User: The target is a DUF2958 domain-containing protein from Bacteroidota, possibly just one domain of it: MKLYTQAQYEQLIKNGQNRGKDHYPVIKLFMPGTGCTWLITELDPEEPDLAFGLCDLGMGFPELGYVSLDEISSVKTRWGLGVERDLHFEAKYPISVYASAARSRDCITEDDTILSRFLKKKPPGCTPS

The starting antibody Fv is: VH: QVQLQQSGADLVRPGASVKLSCTASGFPFTSFFMHWVKQRPEQGLEWIGRILMYNGRTKYAPKFQDKATLTADTSSNTAYLQLSSLTSEDTAVYYCGRGHGMRSWGQGTTLTVSS VL: DIVMTQSQKLMSTSVGDRVSITCKASQIVNTEVAWYQQKPGQSPKPLIYLTSIRNTGVPDRFTGSGSGTDFTLTINNVQSDDLADYFCLQSFEFPLTFGAGTKLELK

Folding the sequences together gives this model.
């Protein structure tokens, strides 16, 4: 399975040429039957195998960082399932909103009621207890 | 949690070489940067370079290009910092750090270069 | 090389205070700034990355802000455990560079 379309590739590279901005995720990748999910915003223009995004490995520690697309594509479950692209994913928020929501939930969430709580982004004296 | 375990303190003579190690655990992939940082008393933190563990590609600070060599062993998830032609200026604590923004740090390795 | 300047080398404070530690980049670094805490004999502890995102386990009283060249770490309700050195780091351009640090101490 292709991990991105040509249009998604072009957007990911464009985002990678403008690092440090609060980009929207372009693609969502996941590994079926596991807790592994990646929301990818950028590819490195000099090394397009190197992606940046929100990485959740199902271990309760979602984090923004880099990942090799070749490496994650090389991994199979014991049932032979590999990394797939979520064909229905459309990002509604910039990556910082997804990251903040994921930190609050210990996993990536696409729940709009949770995500929208982080949209207004004043740094907050407002933390849940 | 990702843990970074560094090799133990070392005492070496001027002119020698040394190879320091940093092993990552608790992260099942090798697609991350490992950074190396030098800290001397009262001189702050100096970035030496980084290596992408997956494919061994490196970048170095210009000051360290002729001093440091970074390598990686993906089978053991271990990064190495080799320092050559040691002088007293190389006496320092050396840290490894993982990932964007160096969000995990090793405990540090004290290197003493003394005749 | 991008120079990260922490103009305040030493700040005196009291428990319960709000303090702001500043870091200025010599060039635009967008949001690629991180903050670290270091106590004597310990490795640096990551606090904030990408200017404003707290690392796991960092109390909410630590906040980061800024963009471009001007960055601030704010500690609300300072605790005695917060007395340490604080460093900024830019990761926008190689070589990565650190600020010289700001020591936070009790009055």
């Amino acid at each position: 399975m292709k991990l991105y379309t040509q249009a998604q590739y072009e957007q990911l590279i464009k985002n990678g040429q403008n690092r440090g901005k609060d980009h929207y995720p372009v693609i969502k990748l996941f590994m079926p039957g596991t807790g592994c999910t990646w929301l990818i915003t950028e590819l490195d223009p000099e090394e397009p195998d190197l992606a940046f995004g929100l990485c959740d490995l199902g271990m309760g520690f979602p984090e923004l960082g880099y990942v090799s697309l070749d490496e994650i594509s090389s991994v199979k479950t014991r049932w032979g399932l590999g990394v797939e692209r979520d064909l229905h994913f459309e990002a509604k928020y910039p990556i910082s909103v997804y990251a903040s929501a994921a930190r609050s939930r210990d996993c990536i969430t696409e729940d709009d009621t949770i995500l929208s709580r982080f949209l207004k982004k004043k740094p907050p004296g407002c933390t849940p207890s | 949690q990702v843990q970074l375990q560094q090799s133990g303190a070392d005492l070496v003579r001027p002119g020698a070489s040394v190879k320091l190690s940093c092993t990552a655990s608790g992260f099942p992939f090798t697609s991350f940067f490992m950074h190396w940082v030098k800290q001397r008393p009262e001189q702050g933190l100096e970035w030496i370079g980084r290596i992408l563990m997956y494919n061994g590609r490196t970048k170095y600070a210009p000051k360290f290009q002729d001093k440091a060599t970074l390598t990686a062993d993906t089978s053991s998830n271990t990064a190495y910092l080799q320092l050559s032609s040691l002088t007293s200026e190389d006496t320092a604590v050396y840290y490894c750090g993982r990932g964007h923004g160096m969000r995990s740090w090793g405990q540090g390795t004290t290197l003493t270069v003394s005749s | 090389d991008i120079v990260m300047t922490q103009s305040q080398k030493l700040m005196s404070t009291s428990v319960g205070d709000r303090v702001s530690i500043t870091c200025k980049a010599s060039q635009i670094v967008n949001t690629e700034v991180a903050w670290y805490q270091q106590k004597p004999g310990q490795s640096p502890k990551p606090l904030i990355y990408l200017t404003s995102i707290r690392n796991t386990g960092v109390p909410d009283r630590f906040t980061g802000s800024g963009s471009g060249t001007d960055f601030t770490l704010t500690i609300n309700n300072v605790q005695s455990d917060d007395l340490a050195d604080y460093f900024c780091l830019q990761s926008f351009e190689f070589p990565l560079t650190f600020g010289a640090g700001t020591k936070l101490e009790l009055k």

Where do they meet?

Advisor: The heavy chain covers target strand residues including Leu50, Phe52 and Glu63 to Ser68, along with loop residue Leu57 and helical Glu71. The light chain meets the target's Arg19–Gly20 loop and lies near its Arg103. Numbering is sequential along each chain. All structures and binding outcomes here are computational estimates, and none has been measured.

User: What does heavy H100R do?

Advisor: His100, in CDR-H3, packs against target Phe52 and Tyr66. The swap is predicted to impair binding. No reliable pose emerges, but a long, charged arginine may fit poorly where a compact ring meets two aromatics.

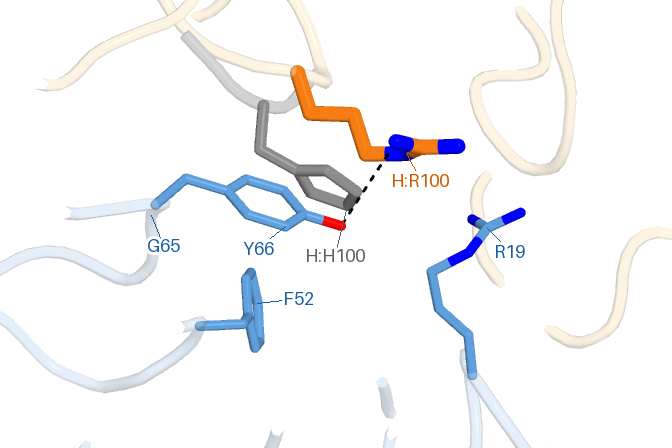
Heavy H100R near target Phe52 and Tyr66, with the old side chain gray, the new one orange and target residues blue. Dashes in these pictures mark polar contacts in a single prediction; the description keeps to bonds found in a majority of the models.

User: And heavy Y54N?

Advisor: Tyr54, in CDR-H2, rests on target Ser68. This design scores below the current lead, still the starting antibody. Its placement is uncertain, though asparagine presumably offers too little surface to replace the ring.

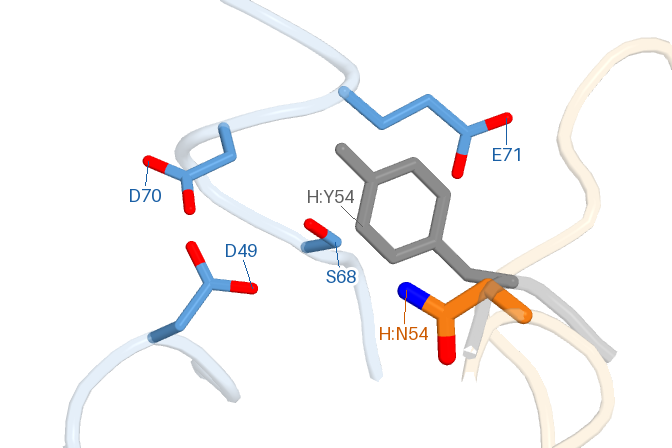
Heavy Y54N beside target Ser68, Asp70 and Glu71.

User: How about heavy F33A?

Advisor: Phe33, in CDR-H1, lies against target Tyr66. The design is predicted to bind far worse. It has no dependable pose, but trimming the ring to a methyl probably leaves a gap over the tyrosine.

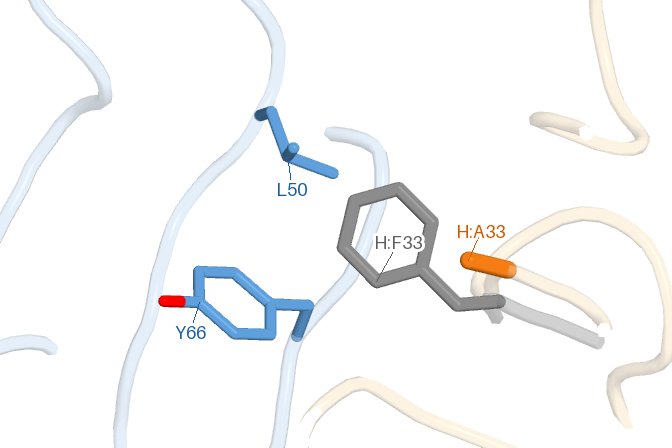
Heavy F33A, laid onto the earlier design's pose, with target Leu50 and Tyr66.

User: What happens with light S91D?

Advisor: Ser91, in CDR-L3, hydrogen-bonds through its backbone to target Arg19. The swap is expected to help, and this design becomes the current lead. Asp91 keeps that bond. No new salt bridge appears, but a negative charge near the arginine may be favorable.

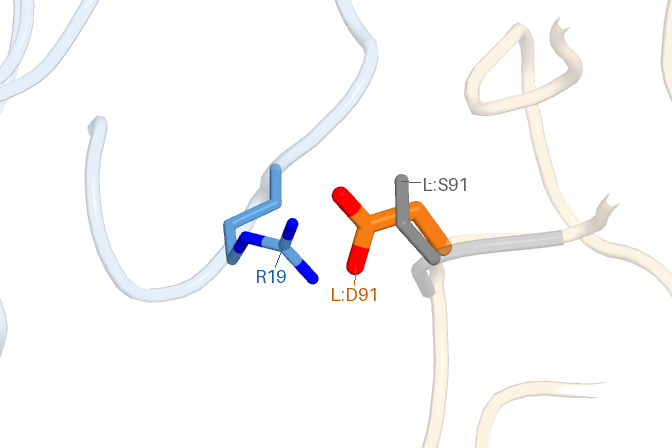
Light S91D next to target Arg19.

User: What about heavy F29E?

Advisor: Phe29, in CDR-H1, nestles among target Trp38, Leu57, Glu71 and Ile72. The design is predicted to bind worse. Glu29 touches Phe61 instead, and although contacts form elsewhere, heavy Pro28 loses its packing and heavy Thr30 its backbone bond to Glu71. A carboxylate likely suits this largely hydrophobic patch poorly.

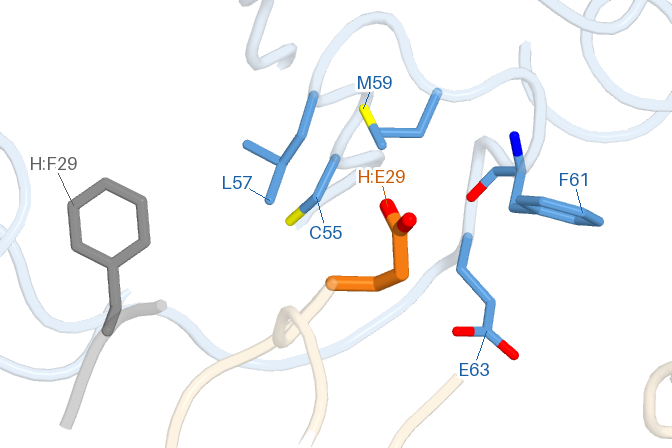
Heavy F29E, with the old binder laid onto the new pose, near target Leu57, Met59 and Phe61.

User: And heavy N55H?

Advisor: Asn55, in CDR-H2, hydrogen-bonds to target Glu47. The design scores about level with the current lead, which stays. His55 bonds to Asp49 instead, while heavy Tyr54 shifts from Ser68 to Asp70. Trading one acidic partner for another seems to even out.

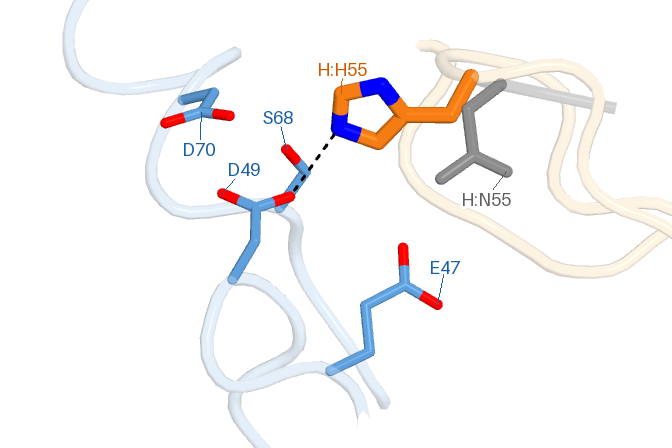
Heavy N55H with target Glu47 and Asp49.

User: How does heavy T30S fare?

Advisor: Thr30, in CDR-H1, bonds to target Glu71 through both backbone and side chain. The swap is predicted to improve binding and is carried forward. Ser30 keeps only the backbone bond, while light Tyr49 gains a bond to the target's Leu64 backbone and light Arg54 packs against target Arg103. The local contacts don't explain the gain, though the Fv may settle differently.

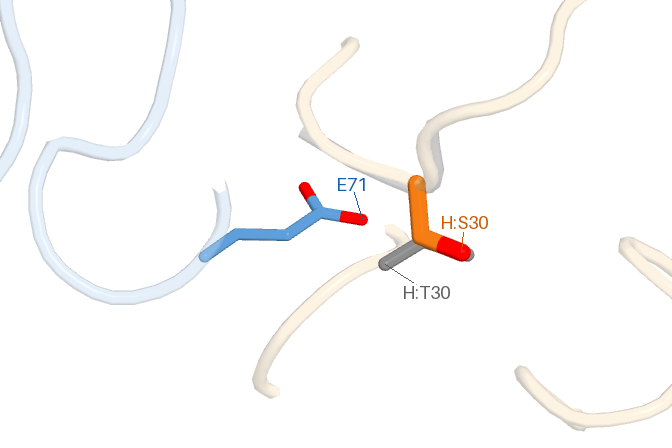
Heavy T30S beside target Glu71.

User: What does light E32R do?

Advisor: Glu32, in CDR-L1, forms a salt bridge with target Arg19, and both touches Gly20 and bonds to its backbone. Reversing the charge is expected to hurt. Arg32 reaches target Tyr66 with a hydrogen bond but sits close to Arg19, and light Asp91 loses its bond there. Repulsion replacing attraction is the likely cause.

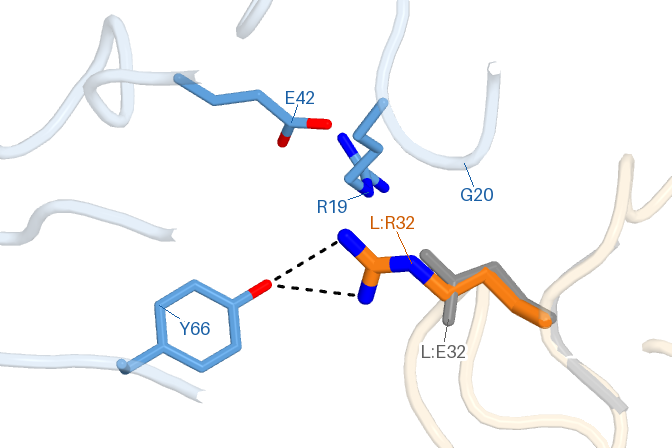
Light E32R among target Arg19, Gly20 and Tyr66.

User: And light N55E?

Advisor: This Asn55, in CDR-L2, makes a backbone hydrogen bond to target Arg103. The design scores far below the current lead. Glu55 only grazes the arginine, and light Asn30 and Thr31 lose their bonds to the Arg19–Gly20 backbone. The acid may displace the light chain rather than find a partner.

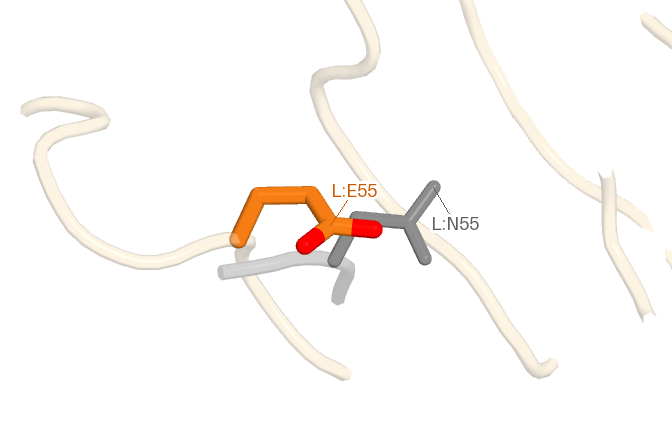
Light N55E, with no target residue near enough to draw.

User: What about light D91F?

Advisor: Asp91 holds target Arg19 through its backbone. Phenylalanine is predicted to impair binding. It makes no consistent target contact, and the bonds from light Asn30 and Thr31 to that loop disappear, although heavy Ser30 gains one to Glu71. A bulky, uncharged ring probably fits this polar spot less well than serine or aspartate.

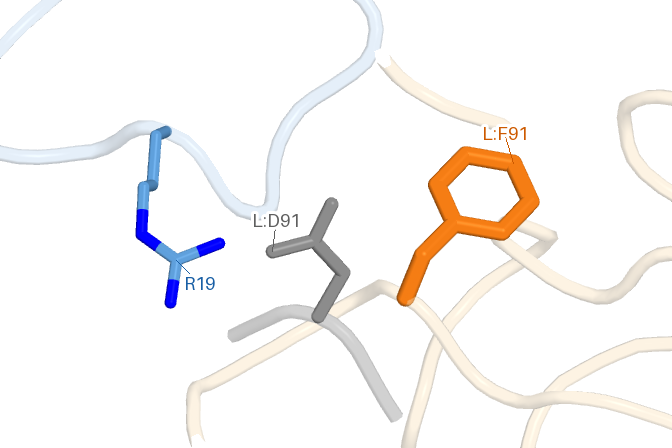
Light D91F near target Arg19.

User: How about heavy S31V?

Advisor: Ser31, in CDR-H1, packs against target Val67 and Ser68, bonds to the Ser68 backbone, and bonds to Glu71 through backbone and side chain. This design is predicted to bind far worse. No trustworthy pose results, but valine lacks the hydroxyl, and its branching may crowd the site.

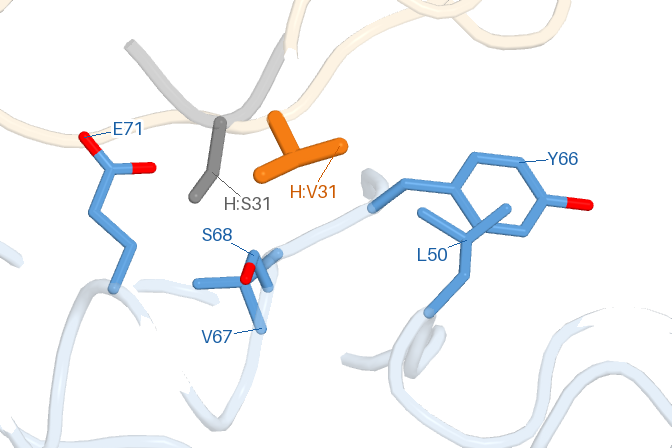
Heavy S31V with target Val67, Ser68 and Glu71.

User: And heavy S31A?

Advisor: Starting from the same serine, with its bonds to Ser68 and Glu71, this swap is expected to hurt, though less than valine. Ala31 keeps the packing and the backbone bond to Glu71 but loses both hydroxyl bonds, and light-chain contacts with Leu64 and Arg103 lapse. Together, the variants suggest that both the hydroxyl and small size matter.

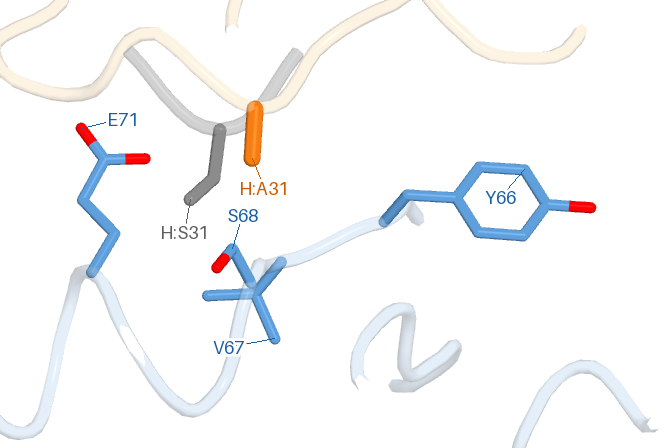
Heavy S31A against target Val67, Ser68 and Glu71.

User: What about heavy L52F together with light T31L/N55H?

Advisor: Heavy Leu52, in CDR-H2, touches target Leu50. Light Thr31, in CDR-L1, bonds to the Gly20 backbone, and light Asn55 has its backbone bond to Arg103. The design scores far above the current lead and replaces it.

Heavy Phe52 spans target Leu50 and Ser68, light Leu31 keeps the backbone-to-backbone bond with Gly20 and adds packing on Lys21, and light His55 retains the Arg103 bond. Heavy Phe27 also reaches Phe61, while a few contacts go, including light Glu32's bond to Gly20. Broader packing may explain the gain, but no single swap can be credited.

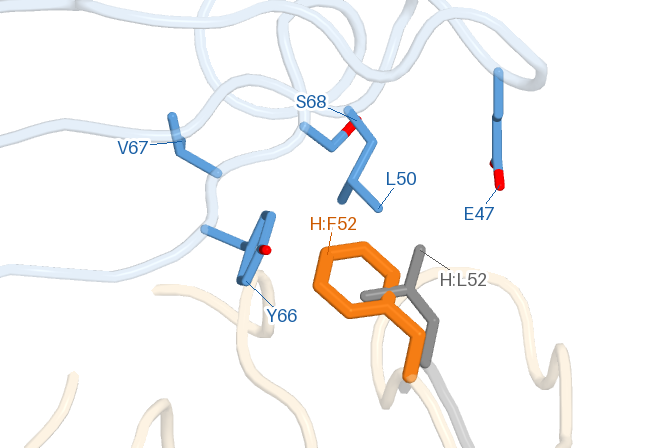
Heavy L52F near target Leu50 and Ser68.

User: What does heavy R57K do?

Advisor: Arg57, in CDR-H2, lies against target Glu47 and forms a salt bridge with it. Binding is predicted to be about unchanged, so the current lead stays. Lys57 makes the same contacts, suggesting that either positive side chain serves.

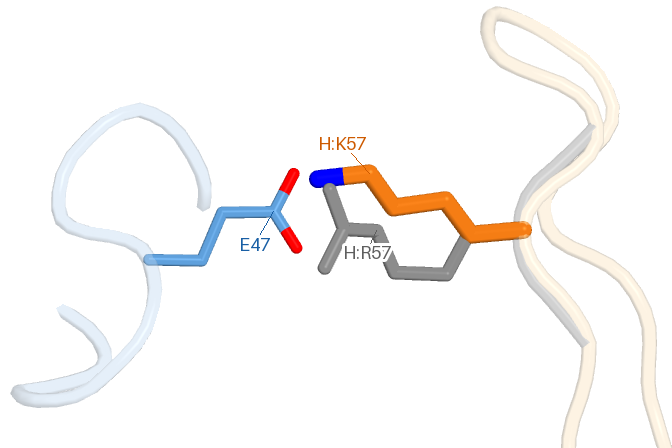
Heavy R57K beside target Glu47.

User: And light I53L?

Advisor: Ile53, in CDR-L2, rests on target Ser96 and Ala99. The swap is expected to make little difference and is not kept. Leu53 touches only Ser96, and light Leu31 loses its Lys21 contact. These small contacts may count for little individually.

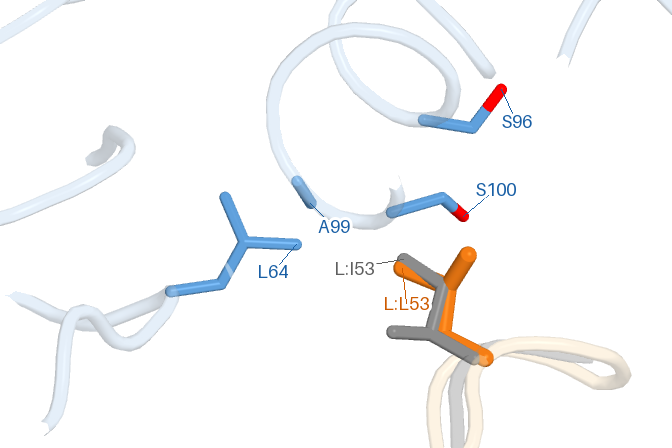
Light I53L near target Ser96 and Ala99.

User: Which design is best overall, and what does this target want?

Advisor: The best carries heavy T30S/L52F and light T31L/N55H/S91D, and is predicted to bind far better than the start, with a confidently modelled interface: VH: QVQLQQSGADLVRPGASVKLSCTASGFPFSSFFMHWVKQRPEQGLEWIGRIFMYNGRTKYAPKFQDKATLTADTSSNTAYLQLSSLTSEDTAVYYCGRGHGMRSWGQGTTLTVSS VL: DIVMTQSQKLMSTSVGDRVSITCKASQIVNLEVAWYQQKPGQSPKPLIYLTSIRHTGVPDRFTGSGSGTDFTLTINNVQSDDLADYFCLQDFEFPLTFGAGTKLELK

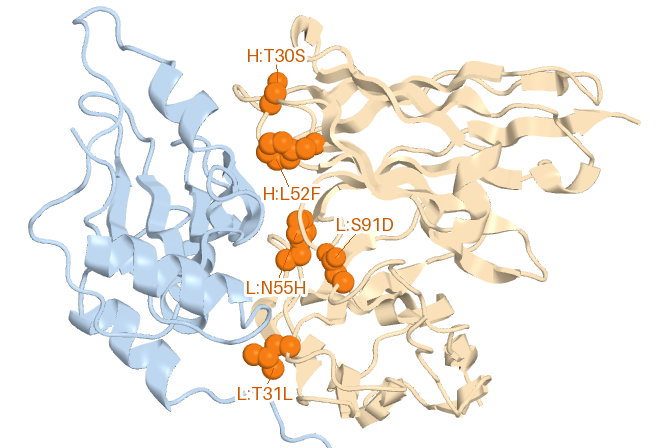
The final complex, with the target pale blue, the binder pale orange and side chains that differ from the start as orange spheres.

On the heavy chain, the predictions favor rings over the target's strands and the neighboring hydrophobic patch: Phe29 at Leu57 and Ile72, Phe33 and His100 at Tyr66, and Tyr54 at Ser68. They favor serine at heavy 31, bonding to Ser68 and Glu71, and serine over threonine at heavy 30. Facing the target's acidic edge around Glu47, heavy 55 accepts asparagine or histidine, and heavy 57 arginine or lysine.

On the light chain, they favor acids at 32 and 91 near target Arg19, with backbone bonds to that loop and to Arg103 preserved. Heavy Phe52 with light Leu31 and His55 is supported only as a set.

They disfavor shrinking heavy Phe33 or Tyr54, glutamate at heavy 29, arginine at heavy 100, and losing the hydroxyl at heavy 31. On the light chain, they weigh against arginine at 32, phenylalanine at 91 and glutamate at 55, even with target Arg103 nearby.